A nanobody against a Leuconostoc DUF3781 domain

This site on the DUF3781 domain-containing protein from Leuconostoc posed a problem of mixed chemistry. It was built mostly from strands, with nonpolar side chains interspersed among charged and polar ones, so a binder had to cover greasy surface without stranding a charge. All structures and binding outcomes here were in silico predictions, with designs compared by a model's score for the interface.

Target sequence: MTHELLKVIQSRVCYTDSVYQRVNKKLSRDMSPAQIEALVQRVLNNELTSILCQGKNYYIEDKIEDVVLTINRNNYRLITINKLQRTTK

Starting nanobody: QVQLVESGGGLVQPGGSLRLSCAASGSVSSLLRVGWYRQAPGEQRESVASMNAEGGTEYADSVKGRFTISRDNAKNTVALQMNSLKPEDTAVYYCHALKIVDLDVKNYWGQGTQVTVSS

This is the structural model for those sequences.
Amino acid sequence: MTHELLKVIQSRVCYTDSVYQRVNKKLSRDMSPAQIEALVQRVLNNELTSILCQGKNYYIEDKIEDVVLTINRNNYRLITINKLQRTTK
Amino acid sequence: QVQLVESGGGLVQPGGSLRLSCAASGSVSSLLRVGWYRQAPGEQRESVASMNAEGGTEYADSVKGRFTISRDNAKNTVALQMNSLKPEDTAVYYCHALKIVDLDVKNYWGQGTQVTVSS
């Protein structure tokens, strides 16, 4: 996986109306659609992210934001965002 | 469902080396992150080393330069090479994995293997 793939995903990612409520539920947040889209762009622009391509989806982990994005690799729709489970100190 | 089984723990003198191995019951190449944690008596469990899906590694400051995490996708194993061991490395070491299951992040843990560094 290269940063070139991240650039492609960044330029093509798209959103359905239902994903914003799903993301807020998964992250226990109350973000606006604009804030969610900004979060996604921050993750995709981070050089330290990693990508797992599996089945129909890209799974994009960002430990700085402590999330993983799920993006459909055929139509680039954001499916969900999950919080990475924190490790105990 | 991923099952993780650690091996390679034991008693070693200060300055010695051990290699821990973790066998996974599924493809390690499908895991979002793999790693090692440790817990000493009376302490909280702490991250020691981890590796993301693209092979990037992270280490606790206390083990940098002494420990090396590796992954063997063909054997479905994750290893921790531990060199220059110190008494403060004494702990139970746990293999850990993150996997996406049904659009959720799931954590899996092994049963742990004891490492004791003592003369």
């Amino acid at each position: 996986m290269t940063h070139e793939l991240l650039k492609v995903i960044q330029s093509r990612v798209c959103y359905t109306d239902s994903v914003y409520q799903r993301v807020n539920k998964k992250l226990s947040r109350d973000m606006s659609p604009a804030q969610i889209e900004a979060l996604v762009q921050r993750v995709l622009n981070n050089e330290l992210t990693s990508i797992l391509c599996q089945g129909k989806n890209y799974y994009i982990e960002d430990k700085i934001e402590d999330v993983v994005l799920t993006i459909n690799r055929n139509n680039y729709r954001l499916i969900t965002i999950n919080k990475l489970q924190r490790t105990t100190k | 469902q991923v099952q993780l089984v650690e091996s390679g723990g034991g008693l070693v003198q200060p300055g010695g080396s051990l290699r821990l191995s973790c066998a996974a019951s599924g493809s390690v190449s499908s895991l979002l992150r793999v790693g090692w944690y440790r817990q000493a008596p009376g302490e909280q469990r702490e991250s020691v080393a981890s590796m993301n899906a693209e092979g990037g590694t992270e280490y606790a400051d206390s083990v940098k330069g002494r420990f090396t995490i590796s992954r063997d996708n063909a054997k479905n194993t994750v290893a921790l090479q531990m060199n220059s061991l110190k008494p403060e490395d004494t702990a139970v070491y746990y293999c850990h994995a993150l996997k996406i299951v049904d659009l959720d992040v799931k954590n899996y843990w092994g049963q742990g293997t004891q490492v004791t560094v003592s003369s």

Numbering ran sequentially along each chain, not by an antibody scheme. At the start, the binder's Leu32 (CDR1) and Ile100 (CDR3) lay against target Val68, while its Arg33, Glu58 and Asp104 formed salt bridges with target Glu61, Lys63 and Lys26, respectively. Each variant carried binder replacements made on the running best.

1. Asp104→Glu, Val105→Ile and Asn107→Asp, all in CDR3, gave a variant superior to the start by the score. Glu104 kept the salt bridge to target Lys26. Valine at 105 had rested on target Asn82, whereas the larger isoleucine also reached target Val68 and Arg86 and made a backbone hydrogen bond to the latter. Asn107 had only grazed target Gln85, but Asp107 paired with that same arginine. Broader packing and charge pairing plausibly both helped, and all three replacements were carried forward.

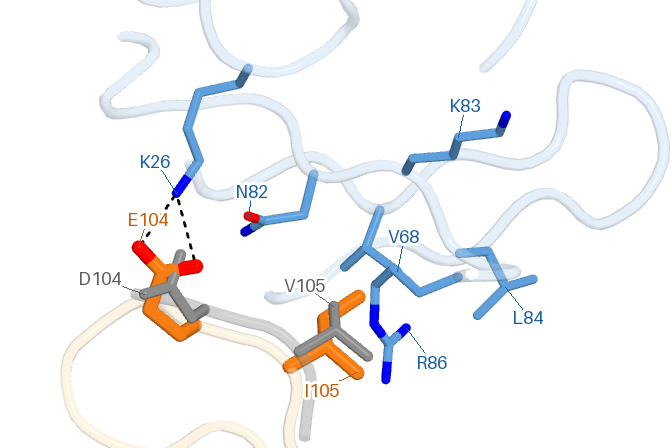
Val105→Ile and Asp104→Glu near target Lys26, Val68, Asn82 and Arg86, with old side chains gray, new ones orange and target residues blue. Each close-up shows one of several predicted models, with close polar atoms joined by dashes; the text goes by what most predictions agree on, which may be fewer bonds.

2. Arg33→Ala in CDR1, with Leu103→His and Ile105→Gln in CDR3, was far inferior by the score. The model could not place this variant reliably. Alanine could not reproduce the arginine's salt bridge to target Glu61, and polar groups replaced the hydrocarbon that had met target Ile79 and Val68. Any of these could have been responsible.

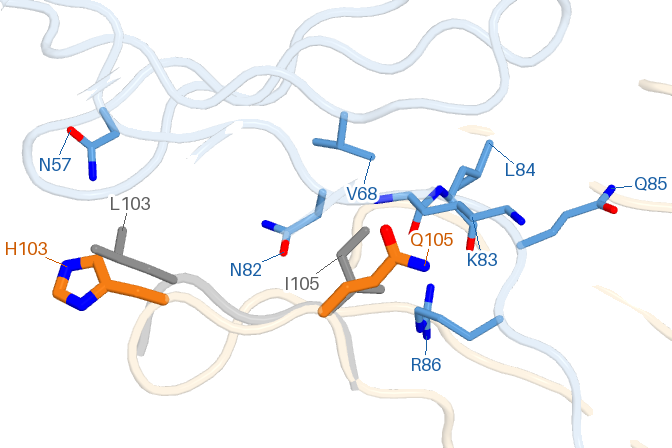
Leu103→His and Ile105→Gln near target Asn57, Val68, Asn82 and Arg86, with the variant laid onto the earlier design's pose.

3. With Glu54→Val in CDR2, Glu104→Asp and Ile105→Val, the variant was markedly inferior to the running best. Glu54 had hydrogen-bonded to target Thr2 and the backbone of target Ile51; valine merely leaned on target Ser50. Asp104 still reached target Lys26, but Val105 gave up the side-chain contacts with target Val68 and Arg86. The losses at 54 and 105 seemed the likelier causes.

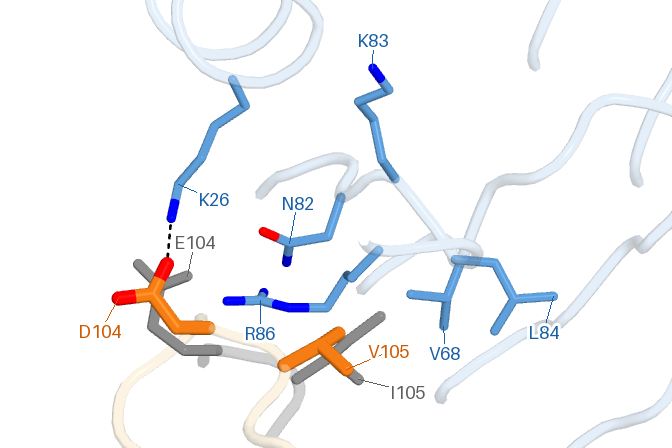
Ile105→Val and Glu104→Asp beside target Lys26, Val68, Asn82 and Arg86.

4. Glu58→Gln in CDR2, Ile105→Val and Lys106→Glu also proved inferior by the score. Gln58 stayed against target Lys63 but, being neutral, formed no salt bridge. Val105 retained only target Asn82, and Glu106 found no lasting partner where lysine had brushed target Arg86. Placing an acid near that arginine was evidently not enough to pair them.

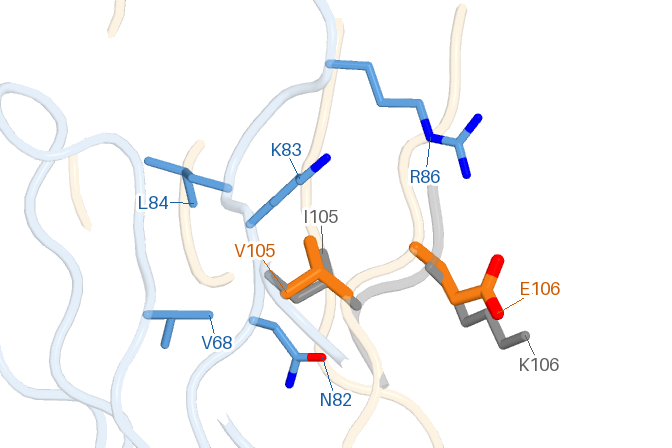
Ile105→Val and Lys106→Glu with target Val68, Asn82, Leu84 and Arg86.

5. The combination of Glu54→Asp, Leu98→Ile in CDR3 and Leu103→Tyr was inferior by a wide margin. No dependable binding mode emerged. The shorter aspartate may have fallen short of the target Ile51 backbone, and tyrosine may have been too bulky where leucine had met target Ile79. Leu98 had made only glancing contact with target Leu84 and Arg86.

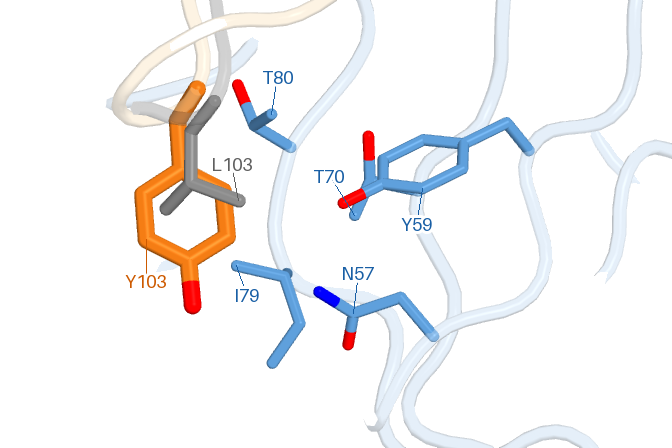
Leu103→Tyr among target Asn57, Tyr59, Thr70 and Ile79.

6. Two CDR1 replacements, Leu31→Phe and Leu32→Ile, yielded a superior variant. Phe31 only skimmed target Leu52, as leucine had. Ile32 kept target Val68 and added contact with target Glu61, suggesting that its branching fitted the strand surface well, although the two replacements were not separated. In CDR3, Ile100 regained contact with target Val68 as Ile105 lost it. This became the running best.

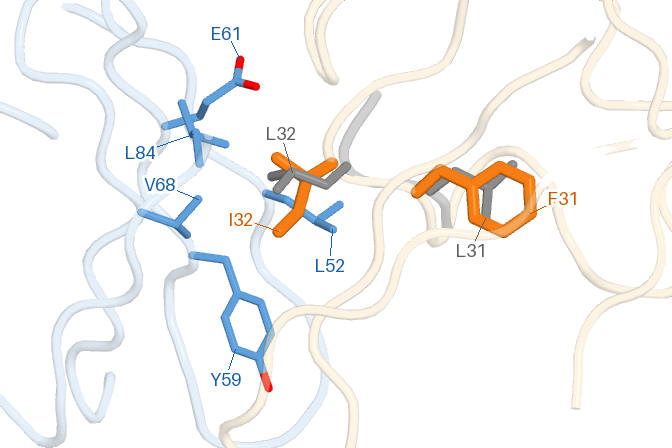
Leu32→Ile and Leu31→Phe near target Leu52, Tyr59, Glu61 and Val68.

7. Arg33→Phe with Asn52→Trp in CDR2 was much inferior by the score, leaving the binder's position uncertain. Phenylalanine offered no charge to target Glu61, and tryptophan demanded far more room than the asparagine that had rested on target Ser50. Removing the arginine's positive charge from beside target Lys63 did not rescue the variant.

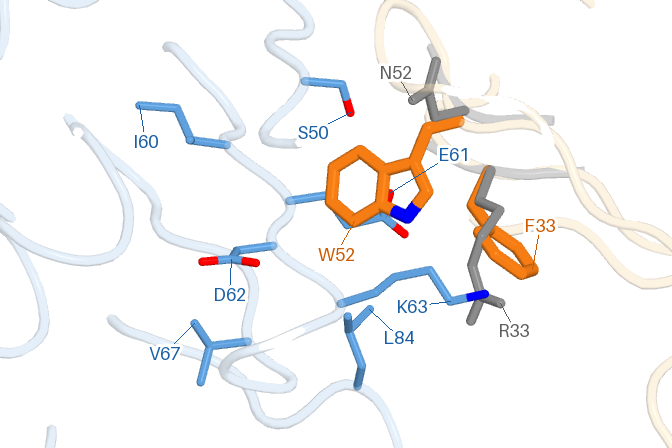
Asn52→Trp and Arg33→Phe near target Ser50, Glu61 and Lys63, with the variant overlaid on the earlier design's pose.

8. Glu54→Ser, Ile100→Glu and Asp107→Gln made a strongly inferior variant. It had no trustworthy docking, so only the old contacts offered clues. Serine was probably too short for the bond to the target Ile51 backbone, glutamate brought charge to where isoleucine had covered target Tyr59 and Val68, and glutamine could not form a salt bridge with target Arg86.

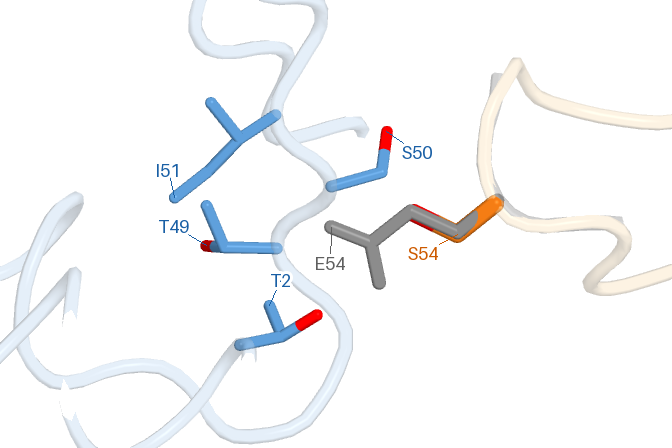
Glu54→Ser near target Thr2, Ser50 and Ile51, with the variant placed on the earlier design's pose.

9. When Glu54→Asp was joined by Ile105→Phe and Asp107→Val, the result was again far inferior. The model settled on no convincing complex. Besides shortening the acid at 54, the variant removed the charged partner of target Arg86 and put a rigid ring where isoleucine had fitted against target Asn82, Leu84 and Arg86, perhaps crowding them.

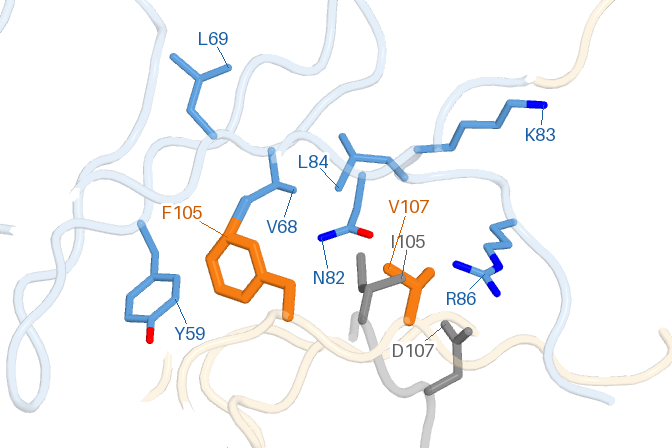
Ile105→Phe and Asp107→Val with target Val68, Asn82, Leu84 and Arg86.

10. Phe31→Leu, Leu98→Ile and Ile105→Val were together inferior by the score. Residue 31 remained marginal to target Leu52, and Ile98 made firmer contact with target Leu84 than leucine had. Val105, however, lost target Leu84 and Arg86, while the binder's Ile32 traded target Val68 for Leu52. As in variants 3 and 4, valine at 105 covered less of the target, a plausible source of the decline.

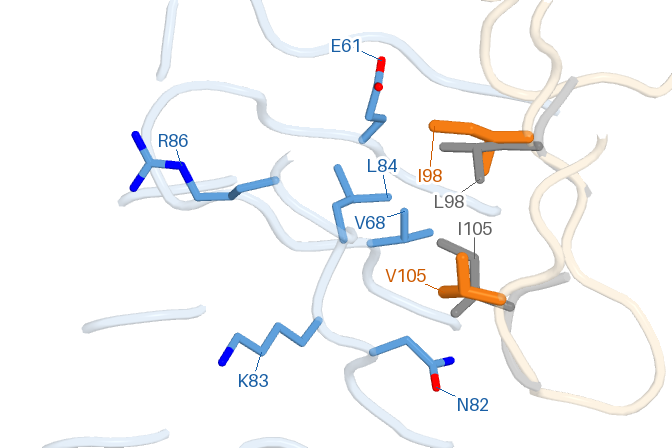
Ile105→Val and Leu98→Ile beside target Val68, Asn82, Leu84 and Arg86.

11. Leu98→Ile, Ile100→Pro and Leu103→Glu, all in CDR3, were superior to the running best. Ile98 again settled against target Leu84, and Pro100 kept target Tyr59 while exchanging Val68 for Leu52. Glu103 preserved the contact with target Ile79, presumably through its methylenes, and made a backbone hydrogen bond to target Thr70 in place of leucine's to Lys26 and Asn82. The binder's Asp102 gained a backbone bond to target Tyr59, and its Ile105 moved from target Leu84 back to Val68. Proline may have stiffened the loop in a useful shape, but no replacement was isolated. All three were kept.

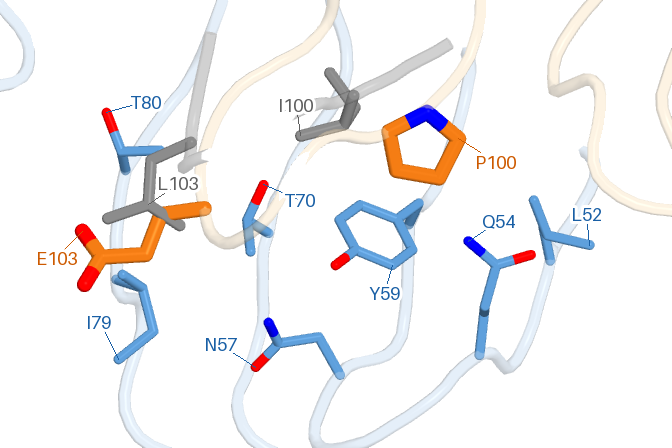
Leu103→Glu and Ile100→Pro among target Leu52, Tyr59, Thr70 and Ile79.

12. By the score, Arg33→Gly with Glu104→Gly was greatly inferior. The binder could not be positioned with any assurance. Glycine removed the side chains that had paired with target Glu61 and Lys26, and probably loosened both loops as well.

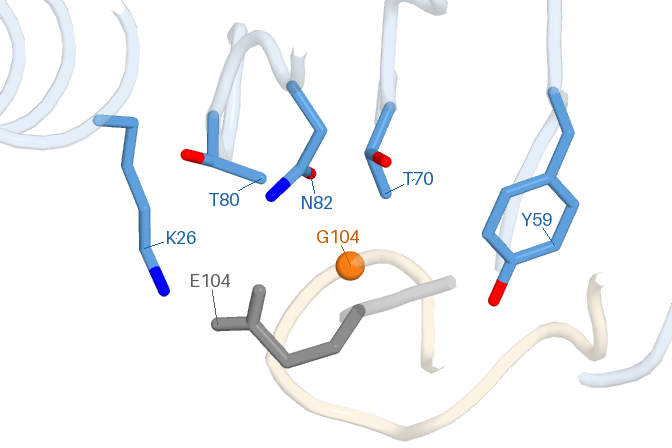
Glu104→Gly near target Lys26, Tyr59 and Asn82.

13. Ser50→Phe in CDR2, Asp102→Pro and Glu104→Arg produced a heavily inferior variant with no reliable placement. Arginine put a positive charge where glutamate had paired with target Lys26. Proline, rigid and lacking an amide hydrogen, may have disturbed the backbone bond from 102 to target Tyr59. Phenylalanine added bulk where serine had been only just within reach of target Lys63.

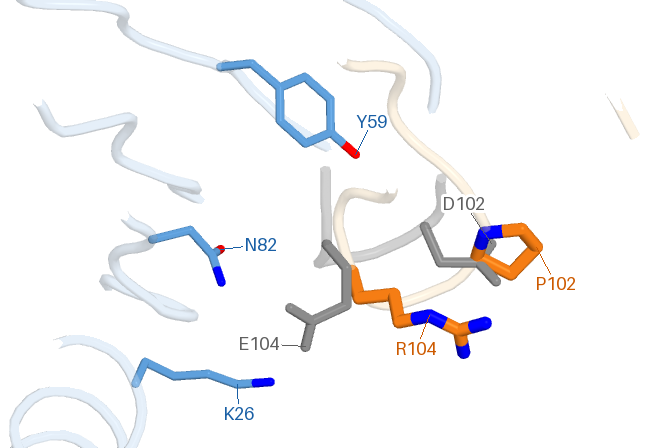
Glu104→Arg and Asp102→Pro with target Lys26, Tyr59 and Asn82.

14. Ser30→His and Ile32→Tyr in CDR1 left the design far inferior by the score, and its docking was unresolved. Ser30 had been peripheral, lightly brushing target Leu52 and Gln54, whereas Ile32 had nestled against target Tyr59, Glu61 and Val68. An oversized ring at that well-enclosed position seemed the more probable cause.

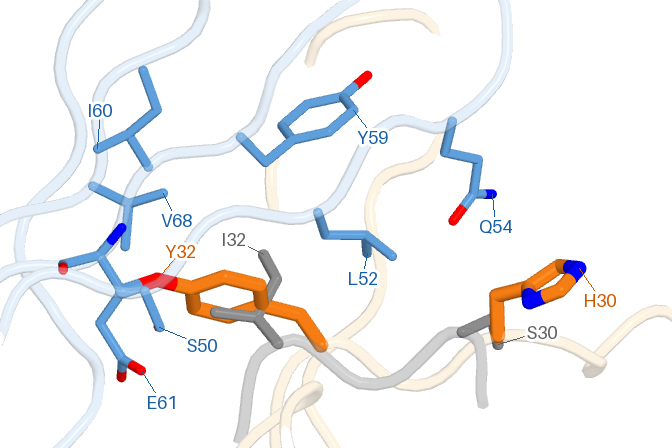
Ile32→Tyr and Ser30→His near target Leu52, Gln54, Tyr59, Glu61 and Val68.

15. Phe31→Met, Glu54→Arg and Ile105→Arg were sharply inferior as a set. Met31 stayed at the fringe of target Leu52. Arg54 touched target Thr2, Leu48 and Ser50, but bonded to the backbone of target Glu47 instead of Ile51. Arg105 exchanged target Val68 for Leu84 and brought its charge close to target Arg86, while the binder's Asp102 lost its bond to target Tyr59. Repulsion and lost contacts apparently outweighed the new ones.

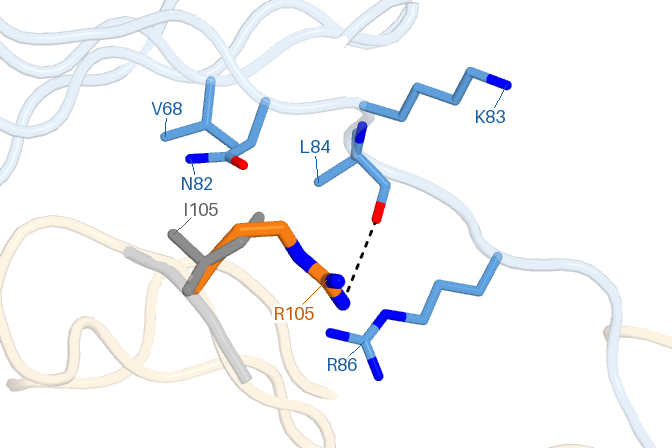
Ile105→Arg beside target Val68, Asn82, Leu84 and Arg86.

16. Ile32→Tyr, Glu54→Val and Asp107→Tyr gave another deeply inferior variant, for which no credible complex was found. Tyrosine again may have crowded target Tyr59, Glu61 and Val68. Valine had no polar side chain for the target Ile51 backbone, and Tyr107 had no charge for target Arg86.

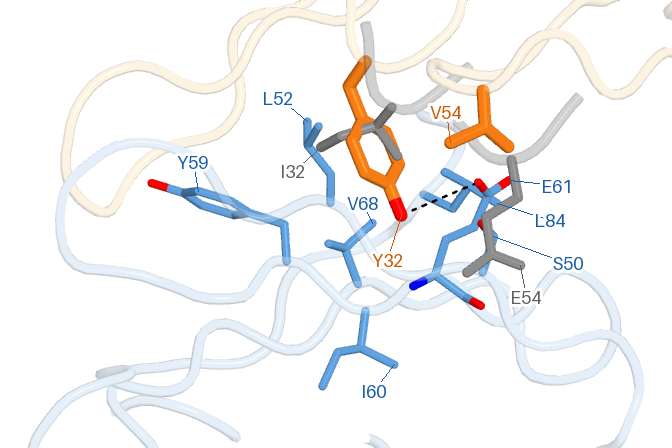
Ile32→Tyr and Glu54→Val with target Ser50, Tyr59, Glu61 and Val68.

17. The variant carrying Arg33→Phe, Ala53→Ile in CDR2 and Glu103→Val was inferior by a large amount. Like every variant lacking the arginine that paired with target Glu61, it could not be docked reliably. Isoleucine may also have overfilled the spot where alanine met target Leu52, and valine may have been too short to reach target Ile79.

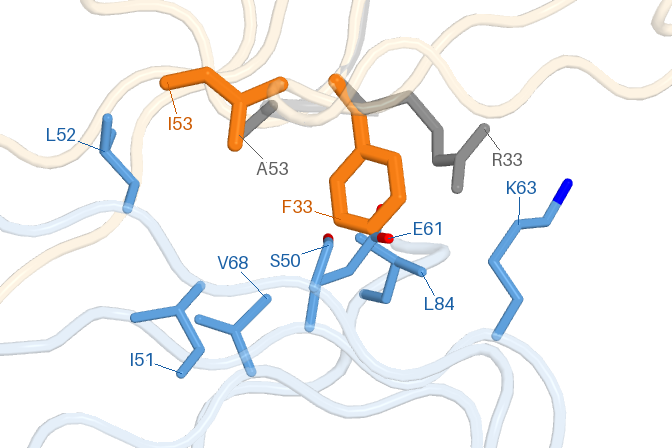
Arg33→Phe and Ala53→Ile near target Leu52, Glu61 and Lys63, with the variant superimposed on the earlier design's pose.

18. Ser29→Thr in CDR1, Glu54→Gln and Asp107→Gln were inferior by the score. Residue 29 remained at the edge of target Leu52, and Gln54 preserved both the contact with target Ser50 and the bond to the Ile51 backbone. Gln107 swapped the salt bridge to target Arg86 for a hydrogen bond to the backbone of target Gln85. The binder's Ile105 also lost that arginine, and its Glu103 lost the bond to target Thr70. Weaker engagement of the arginine offered the simplest explanation.

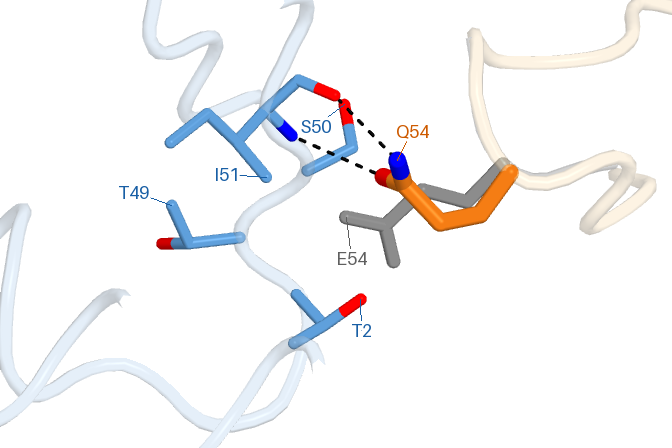
Glu54→Gln beside target Thr2, Ser50 and Ile51.

Variant 11 was the best design overall, combining its own replacements with those of variants 1 and 6. It was far superior to the start by the score, and its interface was predicted with confidence.

Final sequence: QVQLVESGGGLVQPGGSLRLSCAASGSVSSFIRVGWYRQAPGEQRESVASMNAEGGTEYADSVKGRFTISRDNAKNTVALQMNSLKPEDTAVYYCHAIKPVDEEIKDYWGQGTQVTVSS

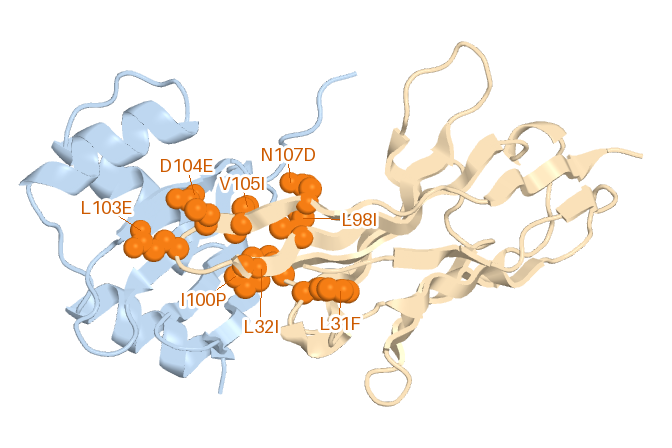
The whole final complex, with the target pale blue, the binder pale orange and side chains differing from the start as orange spheres.

The predictions favored compact nonpolar side chains over the target's strands, surrounded by matched charges, although replacements always came in groups and individual roles remained inferences. The preferred binder had Ile32 against target Tyr59, Glu61 and Val68, Pro100 against target Leu52 and Tyr59, and Ile105 across target Val68, Asn82 and Arg86. Its Ile98 met target Leu84, though that residue appeared in inferior variants too. Around these, binder Arg33, Glu58, Glu104 and Asp107 paired with target Glu61, Lys63, Lys26 and Arg86, respectively. Binder Glu54 reached the target Ile51 backbone, and no variant replacing it was superior. At 103, leucine or glutamate, flexible and of medium length, suited target Ile79.

The predictions argued against aromatic rings at binder positions 32, 33, 103 and 105, shrinking Ile105 to valine, and positive charge facing target Lys26 or Arg86. Most consistently, they disfavored variants that gave up a salt bridge, even when the substitute still touched the target.